# Side-chain replacements in a minibinder against a bacterial phosphoesterase

The target is a bacterial phosphoesterase, possibly a single domain of it, with the sequence: MLLIGVTGDTHNNLKNISKICDLFNQANPSLVIHTGDITLPKSLVAFSKLEIPLIGVFGNNDLEEKEALLIESKKFNFELYSEPYFFKKDNFKFAIIHHPELIDKKMTKEMDFIFHGHTHRYRSEIVNKALIFNPGECAGILTGKNHIGLVDTKTKESKIISF

The starting minibinder has the sequence: QPLTPEEERLLAEKDRLADELYHRHDQYIDARDRYQAAPQNGGGPSEELLERKQRKRRRFEEASRAYQAIVEALQ

Structure prediction before any mutation:
């Protein structure tokens, strides 16, 4: 109950998605966050081997396929929303965002965690009370390195698993 | 240190080019997979599927060069 898994910008990389699911299933977080850019229903089929609930948002490259992604997500234990999406879990407040420019002062004062995508760049910083976190690339095109995140909700520490 | 307006512009352009690069890569991989999966004897790969694959590859390579150029400019 202490760990949240974070991924995003998976861009239909079915091989990497399969590995991401294996790594999260091994680490066994209570929830996995997807920060957007999925981008096709076949990616959700690949995510179906994930044994942990997934909550995500649509990114800019998902919008043309939004209806198809929603239909496919309902076949599995996946929830997909428009950004920003706010929820509470275990007495902590979360925001899931694709575009980090949506982050403002109010959000950083009210949320405990803000997970975002889009930039493909690692980010782990505390602003006001919020941990703003992006695990970086996991579809490998820019650097050839792939990453997912695990975030401890009690300590706000983050860990990167590279593959 | 706060970013200068020029640094903000360049970083925003880098993010835009990274997003475009990922978009074009996704298109290329889809075109490649469709070409490779097409049956040879029952409706085999057409000249159109191969041409589409090569076009998407070239567009991806263009985006890759543009992204690399902005990375170098930021160093």
């Amino acid at each position: 109950m202490l760990l949240i898994g974070v991924t995003g910008d998976t861009h239909n990389n079915l091989k990497n998605i399969s590995k991401i699911c294996d790594l999260f299933n091994q680490a066994n977080p209570s929830l996995v966050i997807h920060t957007g850019d999925i981008t096709l229903p076949k990616s959700l089929v690949a995510f179906s081997k994930l044994e942990i609930p997934l909550i995500g948002v649509f990114g800019n490259n998902d919008l043309e396929e939004k209806e198809a992604l929603l239909i496919e997500s309902k076949k599995f234990n996946f929830e997909l929303y428009s950004e920003p999406y706010f929820f509470k879990k275990d007495n902590f407040k979360f925001a899931i965002i694709h575009h980090p420019e949506l982050i403002d002062k109010k959000m950083t004062k009210e949320m405990d965690f803000i997970f975002h995508g889009h930039t493909h760049r690692y980010r782990s910083e505390i602003v006001n009370k919020a941990l703003i976190f992006n695990p970086g690339e996991c579809a490998g095109i820019l650097t050839g390195k792939n990453h997912i995140g695990l975030v401890d909700t009690k300590t706000k520490e983050s860990k990167i698993i590279s593959f | 240190q706060p970013l200068t307006p020029e640094e903000e512009r360049l970083l925003a352009e880098k993010d835009r080019l990274a997003d475009e690069l990922y978009h074009r890569h996704d298109q290329y991989i889809d075109a490649r997979d469709r070409y490779q999966a097409a049956p040879q004897n029952g409706g085999g790969p057409s000249e159109e599927l191969l041409e589409r694959k090569q076009r998407k590859r070239r567009r991806f390579e263009e985006a890759s060069r543009a992204y690399q150029a902005i990375v170098e400019a930021l160093q």

Binding has not been measured, and all structures and outcomes described here are computed predictions.

1. The first variant changes aspartate 26 to glutamine, in the binder's first helix, and is expected to be a much weaker binder than the starting design. In the parent sequence, Asp26 lies against the target's His11 and forms a hydrogen bond with its Thr39. Glutamine is longer and uncharged, so the site may need a short side chain, a carboxylate or both. The variant cannot be placed reliably on the target, which leaves these possibilities open. Asp26 is retained.

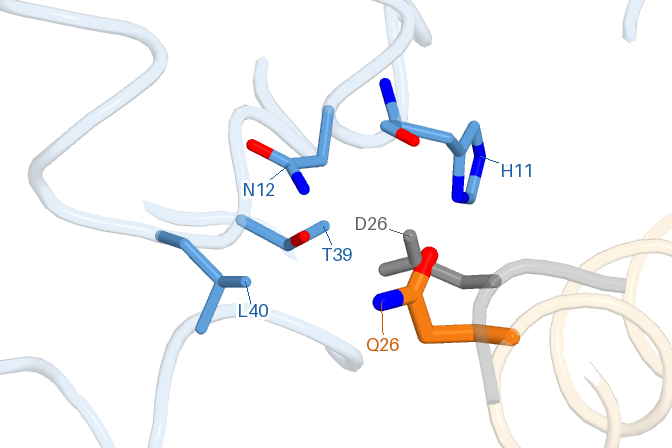
Aspartate 26 to glutamine near His11, Asn12, Thr39 and Leu40, with the old side chain in gray, the new one in orange and the target's residues in blue. Here and below, any dashes link polar atoms that lie close in one sampled model; only those that persist from model to model count as bonds in the text.

2. Replacing tyrosine 22 with histidine, one turn earlier in the same helix, weakens predicted binding. Tyr22 sits among the target's His11, His120, Glu137, Ala139, Ile141 and Leu142, and makes hydrogen bonds to Glu137 and to the backbone of Gly140 and Ile141. The smaller histidine ring probably cannot both fill this space and reach those polar partners, although the modelled complex is too uncertain to show it. The tyrosine stays.

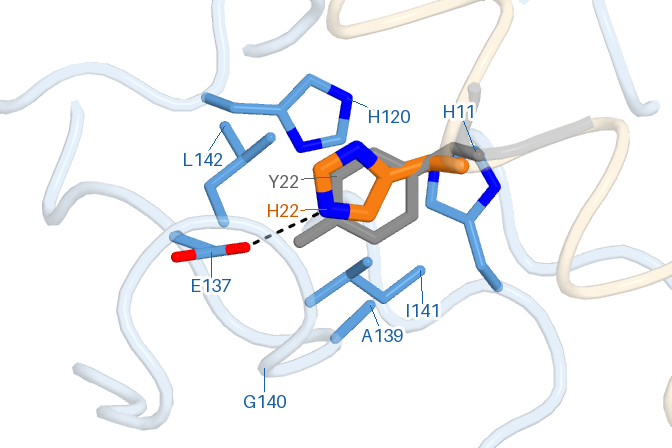
Tyrosine 22 to histidine, with the target's His11, His120, Glu137, Ala139, Gly140, Ile141 and Leu142.

3. With leucine 21 changed to valine, also in the first helix, predicted binding is much stronger. Leu21 rests against the target's Ile141 and Leu142, whereas valine keeps only Leu142, and the binder's Asp26 loses its hydrogen bond to Thr39. These losses do not explain the gain, though a compact, branched side chain may let the helix settle more comfortably against this hydrophobic loop. The variant becomes the parent sequence.

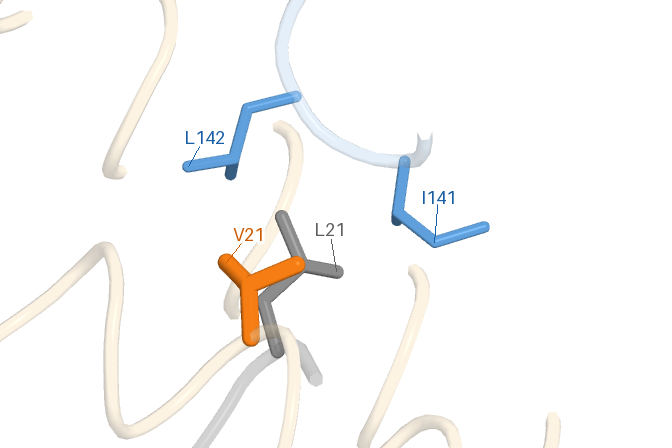
Leucine 21 to valine, beside the target's Ile141 and Leu142.

4. Changing glutamine 27 to methionine leaves predicted binding essentially unchanged. Neither side chain makes a lasting contact with the target from this position in the first helix, so the added hydrophobic surface apparently has nothing to cover. The replacement is not carried forward.

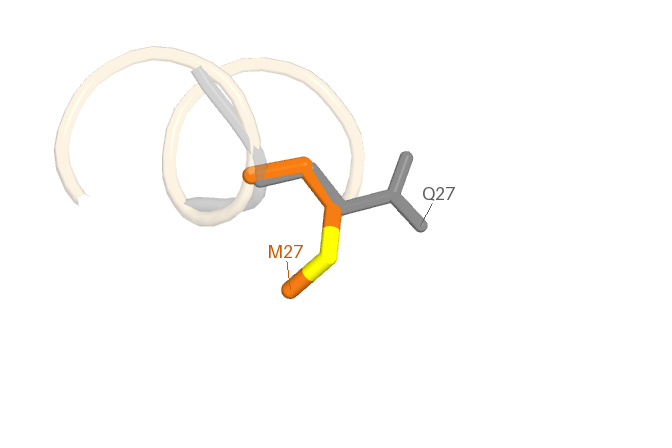
Glutamine 27 to methionine, with no target residue near enough to be drawn.

5. The next variant combines valine 21 to glycine with histidine 25 to valine, and is expected to be a far weaker binder. In the parent sequence, these residues lie a turn apart and meet the target's Leu142 and Ile141, respectively. No dependable arrangement of the complex emerges after the change. Both replacements remove material facing the hydrophobic loop, and glycine also tends to destabilize helices, but their effects cannot be separated. Neither is kept.

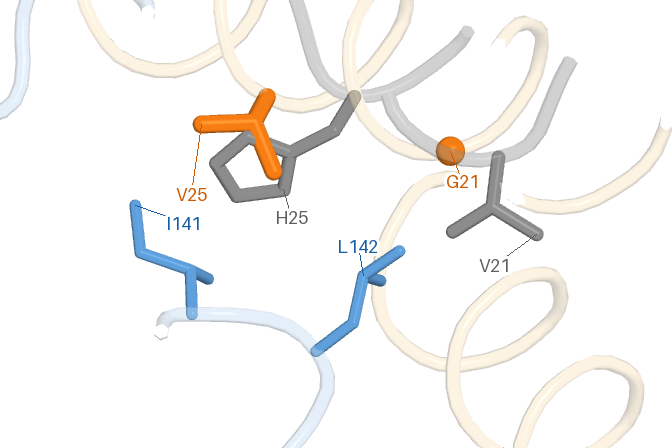
Valine 21 to glycine and histidine 25 to valine, with the target's Ile141 and Leu142.

6. When aspartate 30 is changed to isoleucine, further along the first helix, predicted binding is stronger. Asp30 forms a salt bridge with the target's Lys42 in the starting design, but has no consistent partner in the current parent sequence. Isoleucine fits against the target's Thr39, Leu40, Glu64 and Glu65, plausibly burying nonpolar surface while removing a negative charge from the vicinity of the glutamates. The binder's Asp26 regains its hydrogen bond to Thr39, though it also comes near the like-charged Asp37 of the target. Meanwhile, the binder's Asp19 moves away from Asp37 and loses its hydrogen bond to Asn60, and its Asp15 leaves Thr119. Ile30 enters the parent sequence.

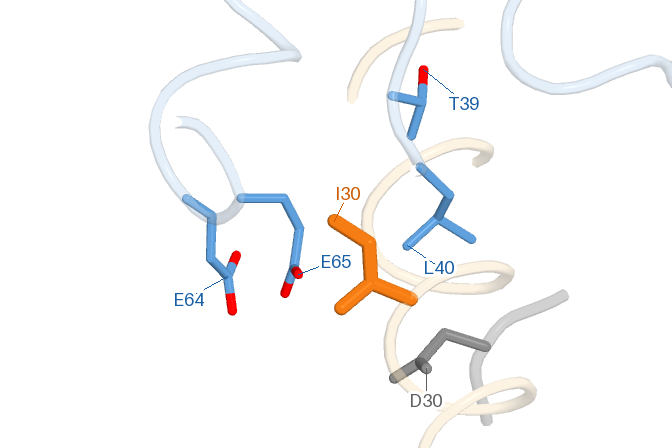
Aspartate 30 to isoleucine, among the target's Thr39, Leu40, Glu64 and Glu65.

7. Changing isoleucine 30 to glutamine gives a variant expected to bind much more weakly. Of the target surface that isoleucine covers, glutamine only grazes Leu40. The binder's Asp26 also parts from Thr39 and its Ile29 from Asn12, although Asp19 gains contact with the target's His118. Since glutamine is neutral, the benefit of isoleucine seems to depend on its hydrophobic shape, beyond the removal of a charge. Ile30 remains.

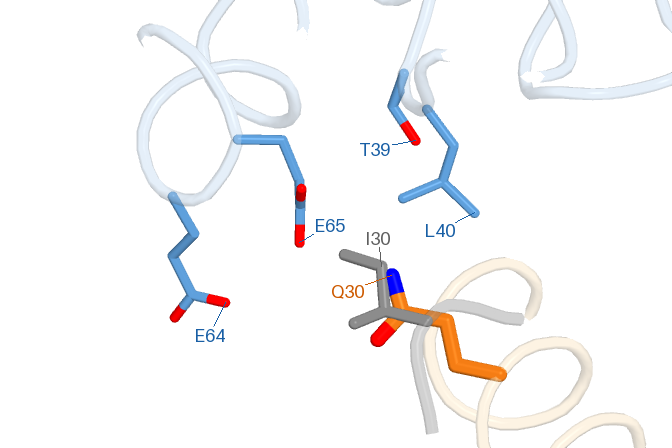
Isoleucine 30 to glutamine, with the target's Thr39, Leu40, Glu64 and Glu65.

8. Predicted binding is weaker after arginine 34 is replaced with asparagine. Arg34 lies one turn beyond Ile30 and forms salt bridges with the target's Glu64 and Glu65, whereas the short, neutral asparagine has no stable partner. Among other shifts, the binder's Arg32 approaches the like-charged Lys42 of the target, and its Asp26 separates from Thr39. The arginine probably helps hold this end of the helix in position, and it is retained.

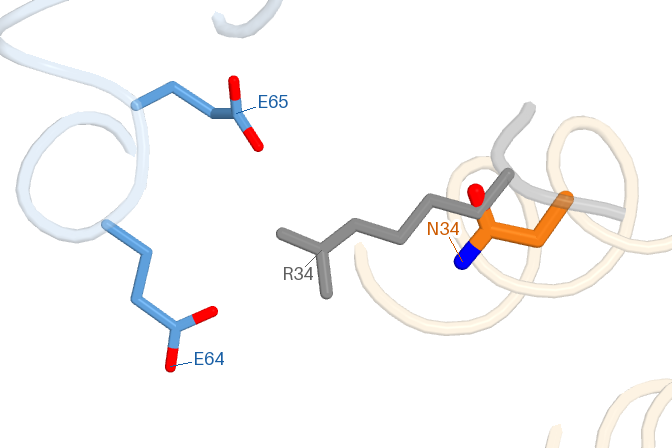
Arginine 34 to asparagine, opposite the target's Glu64 and Glu65.

9. A variant carrying valine 21 to alanine and histidine 25 to glutamine is expected to be a much weaker binder. Gln25 preserves the contact with the target's Ile141, but Ala21 only brushes Ile141 and Leu142. The binder's Ala18 loses Leu142 and its Asp26 loses the hydrogen bond to Thr39, while its Asp19 returns toward the target's Asn60 and Asp37. Thinner coverage of Leu142 is a plausible cause and would suggest that position 21 can be too small, but the loss of histidine may contribute as well. The parent sequence stands.

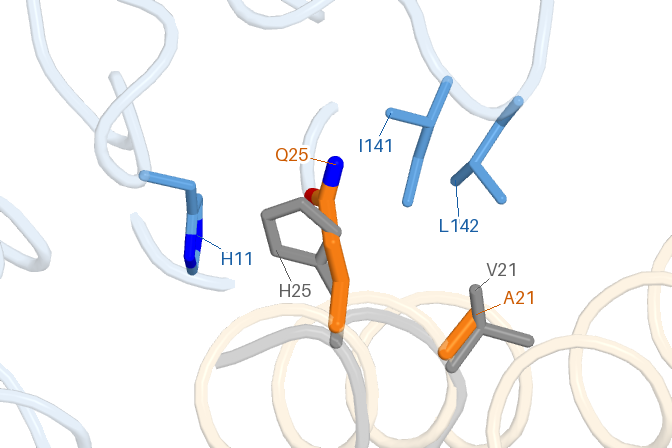
Valine 21 to alanine and histidine 25 to glutamine, with the target's His11, Ile141 and Leu142.

10. Replacing glutamine 27 with leucine together with arginine 34 with glutamine yields weaker predicted binding. Gln27 has only a glancing contact with the target's Glu64, and Leu27 has no lasting one. Gln34 forms neither of the salt bridges to Glu64 and Glu65, and again the binder's Arg32 nears Lys42 while its Asp26 leaves Thr39. The resemblance to the asparagine variant points to the lost positive charge, although an effect of Leu27 is not excluded. Both replacements are set aside.

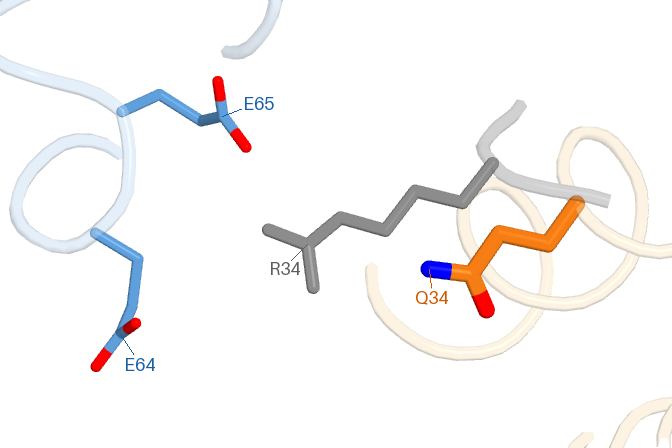
Arginine 34 to glutamine, with the target's Glu64 and Glu65.

11. With aspartate 19 changed to asparagine, in the first helix, predicted binding is about the same. Asp19 at this stage only skims the target's Asn60 and His118, and asparagine is similarly loose beside His118, Thr119 and His120. The negative charge therefore appears to contribute little on balance. The parent sequence is unchanged.

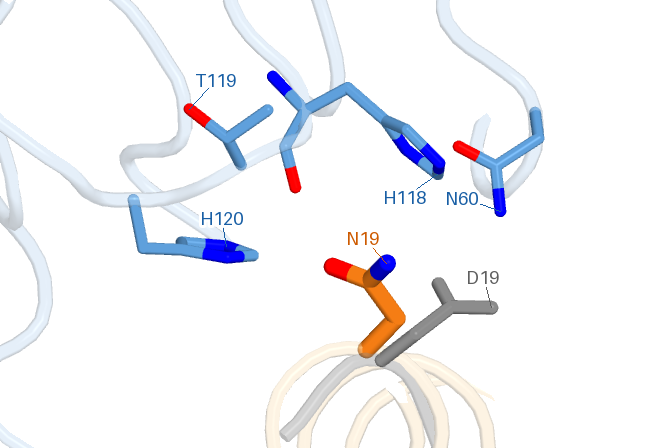
Aspartate 19 to asparagine, near the target's Asn60, His118, Thr119 and His120.

12. Aspartate 19 to isoleucine, combined with aspartate 33 to glutamate, produces a variant expected to be a stronger binder. Ile19 rests against the target's His118, which the aspartate hardly reaches. Further along the helix, Glu33 keeps the contact with the target's Leu40 and the salt bridge with its Lys42, while the binder's Ala18 loses contact with Leu142. A nonpolar side chain against the histidine ring could account for the gain, but so could the longer reach of glutamate or its greater tendency to form a helix. Neither replacement is tested alone, and both pass into the parent sequence.

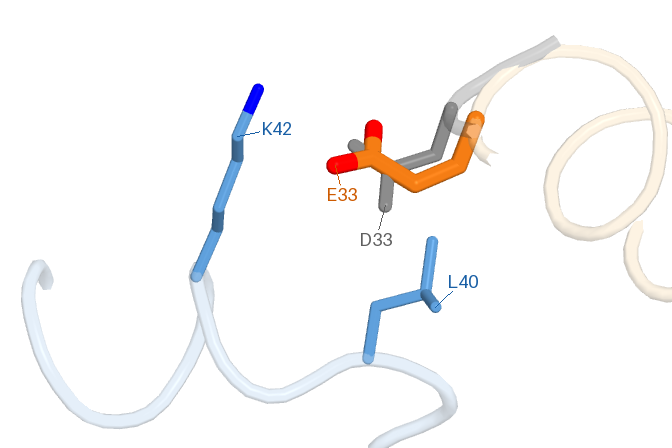
Aspartate 33 to glutamate, with the target's Leu40 and Lys42.

13. Changing isoleucine 30 to histidine makes predicted binding far weaker. Histidine still meets the target's Leu40 and Glu65, but not Thr39 or Glu64. The disturbance extends along the helix, as the binder's Ile19 leaves His118, Val21 leaves Leu142 and Tyr22 loses its hydrogen bond to Glu137. New contacts from the binder's His23 to Asn61 and from its Arg52 to Glu64 evidently do not compensate. Like glutamine, the flat, polar ring seems a poor substitute for an aliphatic side chain here, and Ile30 is kept.

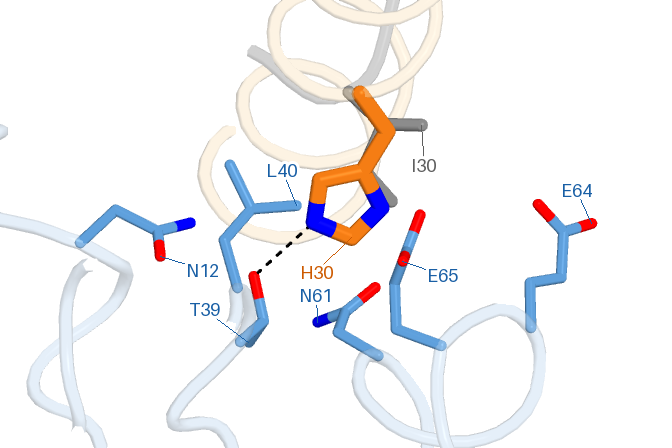
Isoleucine 30 to histidine, with the target's Asn12, Thr39, Leu40, Asn61, Glu64 and Glu65.

14. The pairing of valine 21 to isoleucine with glutamate 33 to arginine has little net effect on predicted binding. Ile21 contacts the target's Leu142 as valine does. Arg33 stays against the target's Leu40 but forms its salt bridge with Glu65 in place of Lys42. The binder's Ala18 regains Leu142, and its Ile30 loses Leu40. Position 33 may accept either charge because a partner for each lies within reach, though the two replacements could also offset one another. Neither is adopted.

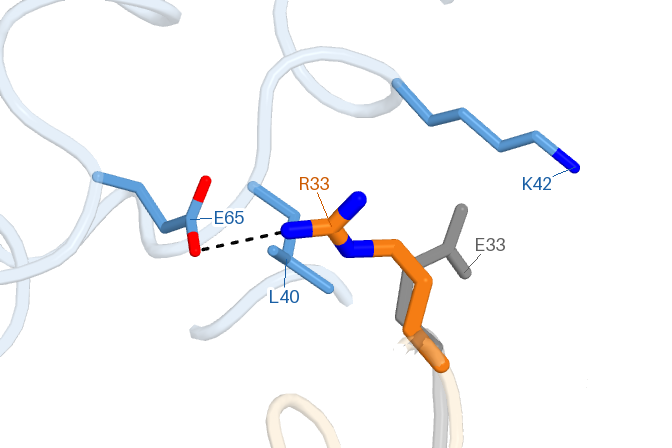
Glutamate 33 to arginine, with the target's Leu40, Lys42 and Glu65.

15. Predicted binding is much the same with alanine 18 changed to serine in the first helix and tyrosine 67 to tryptophan in the second. Ala18 lies at the fringe of the target's Thr119, His120 and Leu142, and serine remains just as marginal near the latter two. Trp67 leans on Leu142 as the tyrosine does. Neither the added hydroxyl nor the larger ring appears to find a new partner, and the parent sequence is retained.

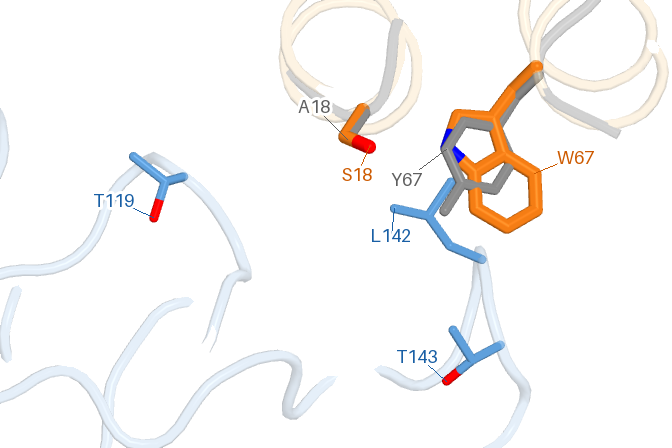
Alanine 18 to serine and tyrosine 67 to tryptophan, with the target's Thr119, Leu142 and Thr143.

16. Replacing glutamine 68 with tryptophan, in the second helix, makes no appreciable difference to predicted binding. Tryptophan turns a slight contact with the target's Leu142 into a fuller one. That leucine is already flanked by the binder's Val21, Tyr22 and Tyr67, so further coverage may add little. Gln68 stays.

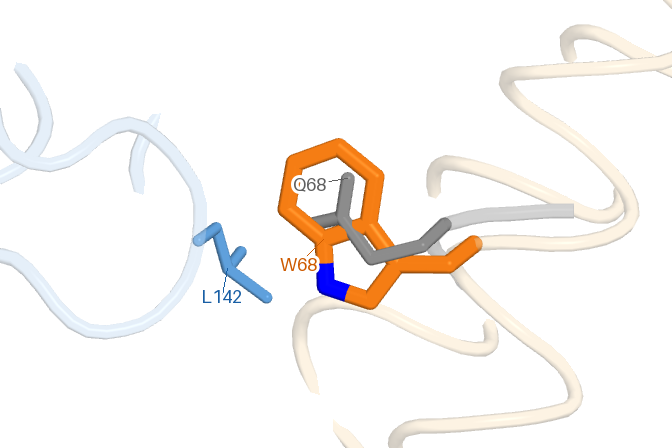
Glutamine 68 to tryptophan, beside the target's Leu142.

The best design overall is variant 12, which carries aspartate 19 to isoleucine, leucine 21 to valine, aspartate 30 to isoleucine and aspartate 33 to glutamate. Its interface is modelled with confidence, and it is expected to be a much stronger binder than the starting design. Its sequence is: QPLTPEEERLLAEKDRLAIEVYHRHDQYIIARERYQAAPQNGGGPSEELLERKQRKRRRFEEASRAYQAIVEALQ

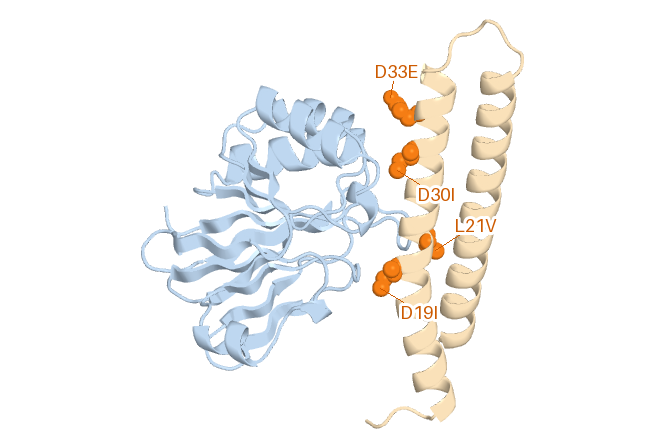
The final complex, with the target in pale blue, the binder in pale orange and the side chains that differ from the start as orange spheres.

For this target, the predictions favor an interface carried mainly by the binder's first helix. Position 22 suits tyrosine, which combines ring contacts with hydrogen bonds to the target's Glu137 and the backbone of Gly140 and Ile141. Position 26 suits aspartate, within reach of the target's His11 and Thr39. Position 21 favors a compact, branched hydrophobic residue against Leu142, with the binder's His25, Phe60 and Tyr67 covering more of the same loop. Position 30 favors isoleucine over the target's Thr39 and Leu40, and position 34 a long, positive side chain facing Glu64 and Glu65. Isoleucine at 19 against His118 and glutamate at 33 beside Lys42 are supported as a pair. The binder's Asp15, His23 and Ile29 also meet the target, at Arg121, Asn61 and Leu40 respectively, but their importance is untested.

The predictions argue against polar residues at position 30, neutral amides at 34, histidine at 22, glutamine at 26, and shrinking position 21 to alanine or glycine while also replacing His25. Added hydrophobic bulk at positions 27, 67 and 68 brings no predicted gain in the variants examined.